Side-chain swaps in a nanobody against the Pathogenicity locus protein

Target sequence: MKDALLDLGYERVGDLRGADPEKMYADLCRQRKAAVDRCVLYVFRCAVYFASQTVHDPELLKWWRWKDKPAREASE

Starting nanobody sequence: QVQLQESGGGLVQAGGSLRLSCAASGNSFEDLSLGWYRQAPGKEREFVAGIILDLTLYADSVKGRFTISRDNAKNTVYLQMNSLKPEDTAVYYCAASSEDDDDDYWGQGTQVTVSS

Here is the predicted structure of the unmutated complex.
Amino acid sequence: MKDALLDLGYERVGDLRGADPEKMYADLCRQRKAAVDRCVLYVFRCAVYFASQTVHDPELLKWWRWKDKPAREASE
Amino acid sequence: QVQLQESGGGLVQAGGSLRLSCAASGNSFEDLSLGWYRQAPGKEREFVAGIILDLTLYADSVKGRFTISRDNAKNTVYLQMNSLKPEDTAVYYCAASSEDDDDDYWGQGTQVTVSS
């Protein structure tokens, strides 16, 4: 995770304020010319939430709460 | 089930340092999401520092002064607190959670008091 942030040009989590975690993940996959483990995307979502808030919900600091929304659920 | 035991709290003068430890027992330590929270009298519990995989997070009020780390061989998470201020006075709680278990685990708390 720390190396992924550095590869995208972020030195610390606080630099993620206002970032787009979907774009971060896409950029990382492009840089590495490979599909990166999806848990990295989930952690990006969590880290951007953390950086963007002054008060944090402990449930939203659990990276597995940021897994993909099912496409079926979204279309229903 | 996970059990957490905090230690290292105490009384320290402003500008001093303390190192808190939280020993975890039970399930696999490496799978845990780990963190430190604190609660001062009359205030809400607030996040201090946490570890998500290998990524460390810090509240703005402690950034640059506190360092969270973990030792997987010892099943222990640490909070190194430097340049302590009276406003850091609180009960510090170790917290853990895992993907497989929806319950949060909390230690009993350790008092940190910073005198001027």

The site is largely helical. The nanobody's CDR2 meets the target's M1 and a hydrophobic patch including L5, V13, V43 and W63, while its framework lies against target F50, P58 and L61. CDR3 faces target W64 and its charged neighbours E59, K62, R65 and K67. Numbering is sequential along each chain and follows no antibody scheme.

All structures and binding changes here are computed rather than measured. Each variant is made from the best design so far, called the working design, and compared with it.

Q: Should D104->S go into the affinity-maturation round?

A: Yes, it is predicted to boost binding. In CDR3, D104 forms a salt bridge with target K62 but also sits near the negative target E59. Serine hydrogen-bonds to K62, so it probably keeps a useful partner while removing the repulsion. Elsewhere, CDR2 gains contacts with target M1 and K2, while binder S33 leaves target W64 and binder E99 loses its salt bridge to target K67. The swap enters the working design.

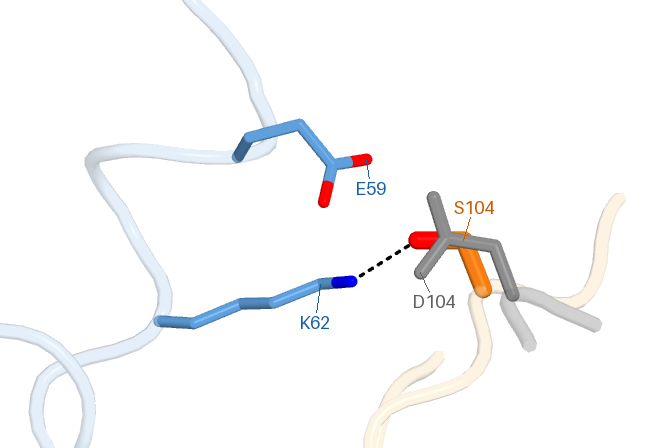
D104->S beside target E59 and K62, with the old side chain gray, the new one orange and target residues blue. These views use one predicted model apiece and draw its polar contacts as dashes; the text follows the consensus of the predictions, so the two can differ.

Q: The D102->N variant and the working design bind about equally. True or false?

A: False; predicted binding is worse. Asparagine preserves this CDR3 residue's hydrogen bonds to target K62 and W64 but loses the salt bridge to target R65. The two side chains are nearly the same shape, so the missing charge is the likely cause, although CDR2 also loses some packing.

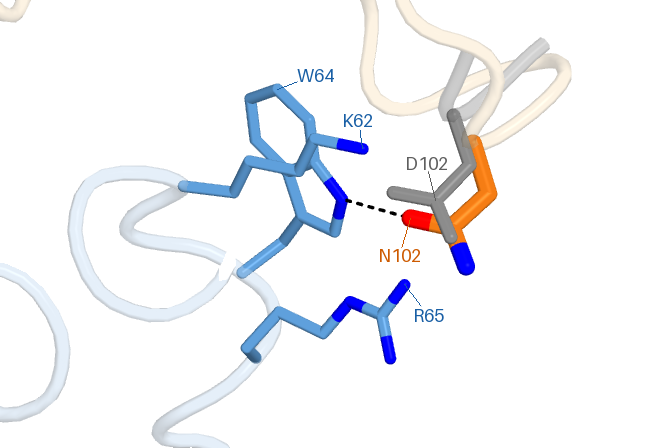
D102->N with target K62, W64 and R65.

Q: Is the L53->F/D54->T/D103->W variant worth pursuing for binding?

A: No, it is expected to bind far worse. In the working design's CDR2, L53 rests on target W63 and D54 hydrogen-bonds to the backbone of target M1 and K2. D103, in CDR3, only grazes target K62. The variant cannot be placed reliably on the target, and the blame cannot be divided among its swaps.

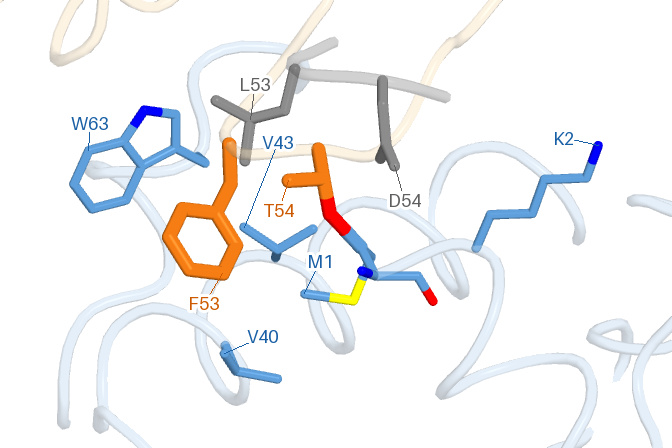
L53->F/D54->T with target M1, K2, V43 and W63.

Q: Does S97->Y belong in the affinity-maturation round?

A: No, it seems to undermine modelled binding. S97 in CDR3 fits against target K62 and W64. An aromatic ring may need more room than exists there, though the variant yields no dependable structure to confirm this.

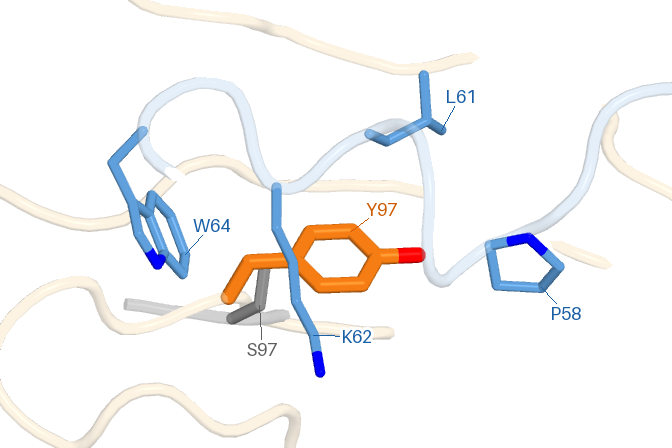
S97->Y among target P58, L61, K62 and W64.

Q: L55->W leaves binding about where it is. True or false?

A: False; computed binding is far worse. L55 in CDR2 nestles among target M1, K2, L5 and V13. Tryptophan is also hydrophobic but is much larger and more rigid, so crowding is a plausible explanation. Its own contacts remain uncertain.

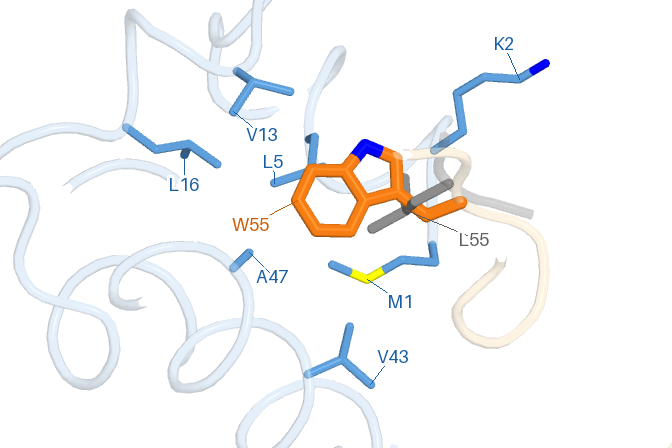
L55->W with target M1, K2, L5, V13 and V43.

Q: Is the I52->V/S98->D/S104->N variant worth pursuing?

A: No, it is predicted to bind far worse. In the working design, I52 of CDR2 leans on target W63, while in CDR3 S98 brushes target W64 and S104 hydrogen-bonds to target K62. The swaps shorten a hydrophobic side chain, add a negative charge and enlarge a polar residue. Any of these could matter, and there is no trustworthy complex to suggest which.

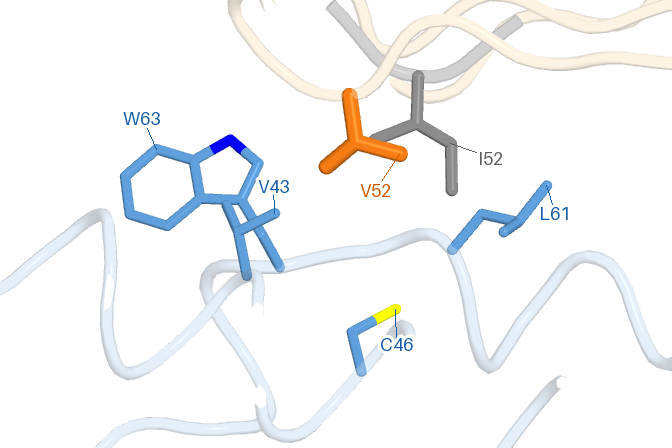
I52->V with target V43, C46, L61 and W63.

Q: Should D103->P go into the affinity-maturation round?

A: No, it is expected to weaken binding greatly. Binder D103 hardly meets target K62, so its contacts do not explain the loss. Proline restricts the backbone and removes an amide hydrogen, which might distort CDR3 next to D102, but how the variant sits on the target is unresolved.

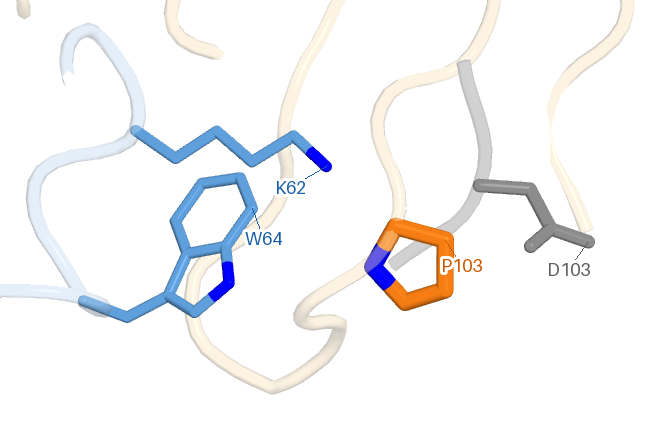
D103->P near target K62 and W64.

Q: The L55->K variant and the working design bind about equally. True or false?

A: False; modelled binding is far worse. The swap puts a positive charge where the binder's leucine touches the hydrophobic target M1, L5 and V13, as well as the positive target K2. Burying a lysine so near another would probably be costly, although no reliable placement of the variant shows this.

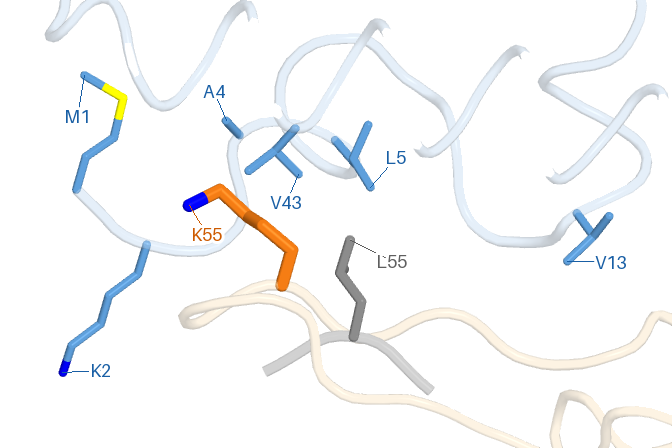
L55->K with target M1, K2, L5 and V13.

Q: Is the L57->F variant worth pursuing for binding?

A: No, it is predicted to bind worse. L57 in CDR2 lies against target V13 and F50. Phenylalanine keeps both and also reaches target A47 and L61, but binder L53 loses its contact with target W63. The larger ring may gain its extra reach by nudging the rest of the loop out of place.

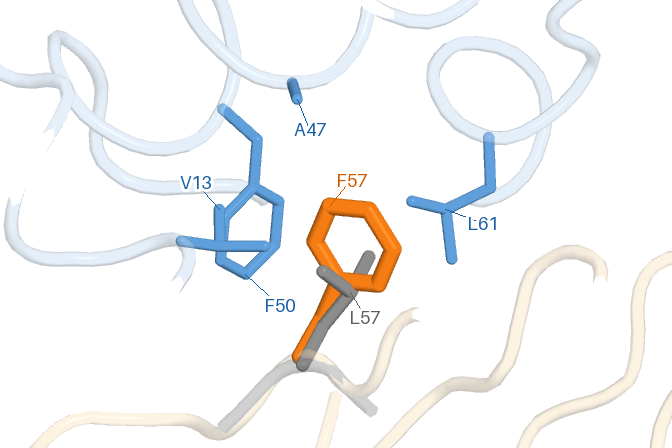
L57->F with target V13, A47, F50 and L61.

Q: Does D54->L belong in the affinity-maturation round?

A: No, computed binding weakens. D54 in CDR2 rests against target M1 and K2 and hydrogen-bonds to their backbone. A leucine side chain cannot make those bonds and only skims M1, and binder L55 also parts from target K2. Contacts with target V43, W64 and K67 return elsewhere, but apparently do not make up for the lost polar anchor.

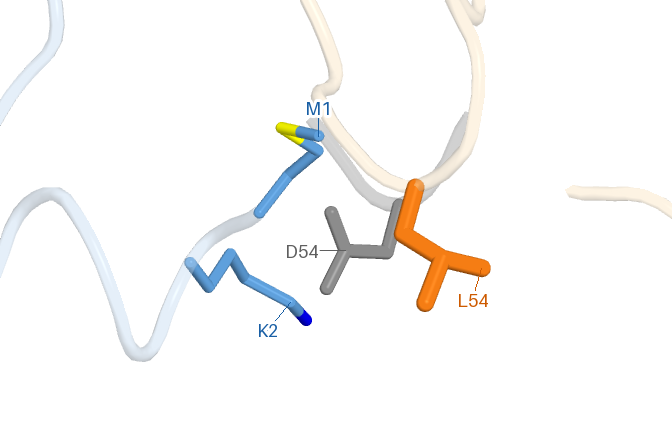
D54->L beside target M1 and K2.

Q: S97->E makes little difference to binding. True or false?

A: False; the variant is expected to bind far worse. Glutamate might look like a partner for target K62, but the binder's serine sits right against both K62 and target W64. As with tyrosine, lack of room is a possible cause, here with the added cost of burying a charge. The glutamate's position is too uncertain to check.

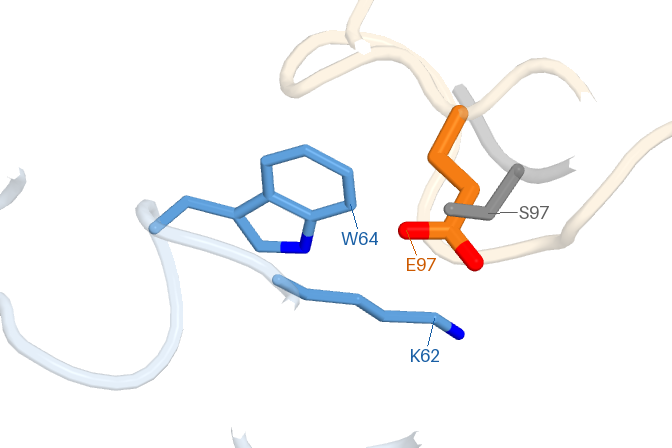
S97->E beside target K62 and W64.

Q: Is the L34->F/L55->D/E99->R variant worth pursuing?

A: Yes, it is predicted to bind far better, and the nanobody shifts on the target. In CDR1, L34 has no consistent contact and F34 just reaches target L61. In CDR3, R99 lies against target W63 and W64, as E99 does. In CDR2, D55 gives up the leucine's contacts with target M1, K2 and V13 and keeps target L5. It adds target A4 and V43 and hydrogen-bonds to the A4 backbone, though it lands near the negative target D3.

With the shift, binder S33 and Y37 gain hydrogen bonds to the backbone of target L61 and D57, respectively. Binder Y37 leaves target P58, and binder F47 leaves target F50 and L61. The new backbone bonds may account for the gain, but no single swap can be credited. All three enter the working design.

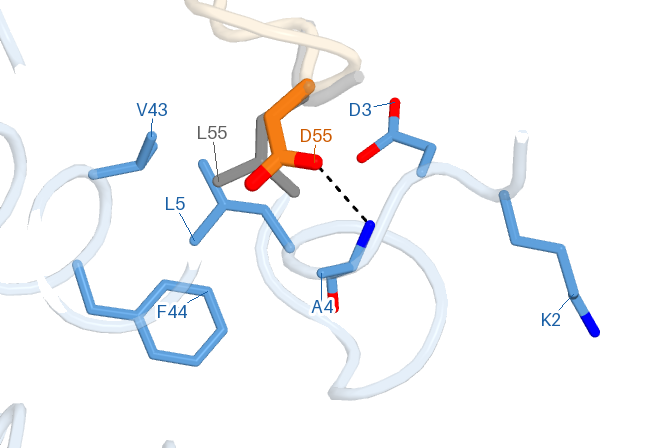
L55->D with target D3, A4, L5 and V43, the old binder overlaid on the new pose.

Q: Should L57->A/S97->N/S104->T go into the affinity-maturation round?

A: No, modelled binding falls sharply. In the working design, L57 now touches target R12, V13 and L16. Binder S97 hydrogen-bonds to the backbone of target P58 amid target L61, K62 and W64, and binder S104 rests on P58. Alanine removes hydrophobic surface, while the other swaps add bulk near P58. With no convincing structure for the variant, these effects cannot be separated.

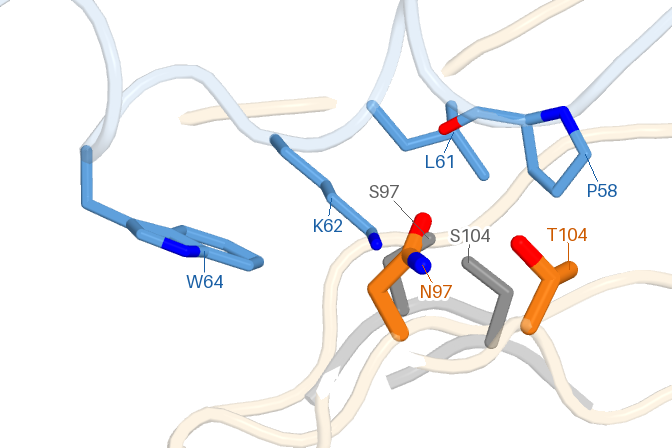
S97->N/S104->T with target P58, L61, K62 and W64, the variant overlaid on the working design's pose.

Q: The S97->D variant and the working design bind about equally. True or false?

A: False; predicted binding is far worse. Serine's hydroxyl can donate a hydrogen bond to the backbone of target P58, whereas a charged aspartate side chain cannot. The variant's own contacts are unknown, but together with tyrosine and glutamate it suggests that this CDR3 position needs a small, uncharged residue.

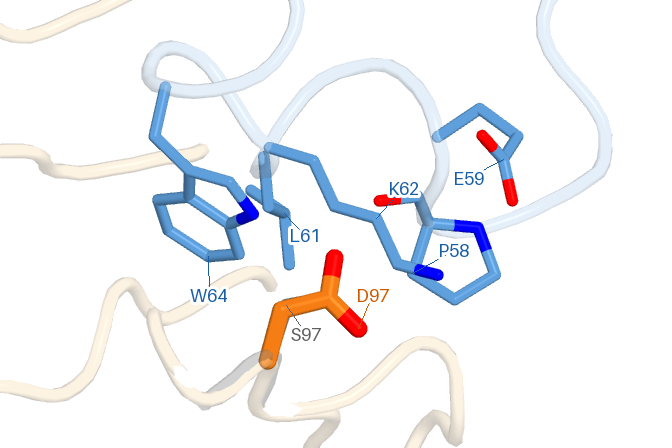
S97->D with target P58, E59, L61, K62 and W64, the variant overlaid on the working design's pose.

Q: Is the S33->L/A95->W/S98->L variant worth pursuing for binding?

A: No, it is expected to bind far worse. S33 in CDR1 touches target L61 and hydrogen-bonds to its backbone. In CDR3, A95 lightly meets target P58 and L61, and S98 grazes target W64. Each swap replaces a small side chain with a larger hydrophobic one, so crowding or the loss of the S33 bond could be responsible. The predicted complex is too uncertain to say.

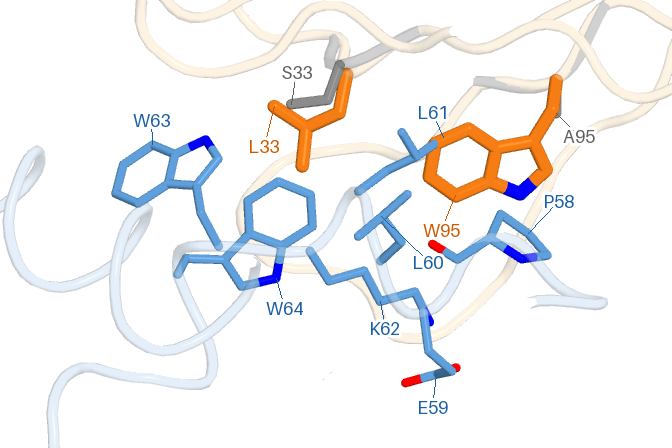
S33->L/A95->W with target P58, L61, K62 and W64, the variant overlaid on the working design's pose.

Q: Should D55->N go into the affinity-maturation round?

A: Yes, it seems to boost computed binding. D55 in CDR2 hydrogen-bonds to the backbone of target A4 but sits near the like-charged target D3. Neutral asparagine bonds to the backbone of both target A4 and L5 and stays against target L5 and V43. Relief of the repulsion and the added bond probably both help. Elsewhere, binder F47 and L57 regain target F50, F47 leaves target L60, and binder Y37 trades target D57 for P58. The swap enters the working design.

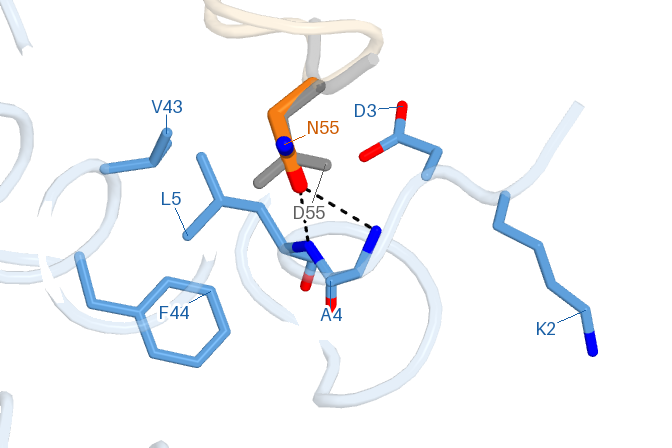
D55->N with target D3, A4, L5 and V43.

The best design overall carries L34->F/L55->N/E99->R/D104->S. It is predicted to bind far better than the starting nanobody, and its interface is modelled with confidence.

Final nanobody sequence: QVQLQESGGGLVQAGGSLRLSCAASGNSFEDLSFGWYRQAPGKEREFVAGIILDNTLYADSVKGRFTISRDNAKNTVYLQMNSLKPEDTAVYYCAASSRDDDDSYWGQGTQVTVSS

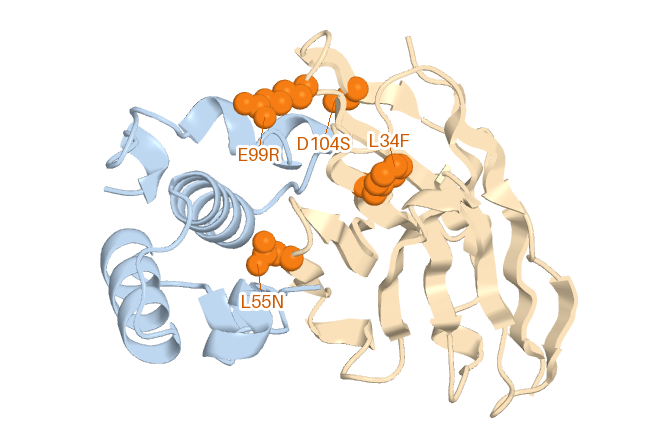
The whole final complex, with the target pale blue, the binder pale orange and the side chains that differ from the start as orange spheres.

Against this target, the predictions favor a CDR2 that combines moderately sized hydrophobic residues with polar anchors. Binder I52 and L53 cover target V43 and W63, and binder L57, preferred to phenylalanine, covers target V13, L16 and F50. Aspartate is preferred to leucine at binder position 54, beside target M1. In the final pose, position 55 suits a compact, neutral residue that bonds to the backbone of target A4 and L5. The framework contributes too, with Y37 on target H56 and P58, F47 on target F50, and D60 paired with target R17.

Along target P58 to R65, the predictions favor keeping binder S33 and S97 as small partners for the target backbone, and a negative charge at binder position 102 for target R65. Serine is preferred to aspartate at position 104. Binder R99 covers target W63 and W64, though neither its contribution nor that of binder F34 is isolated. The changes to avoid are bulk or negative charge at 97, tryptophan or lysine at 55, proline at 103, and acidic side chains close to target D3 or E59.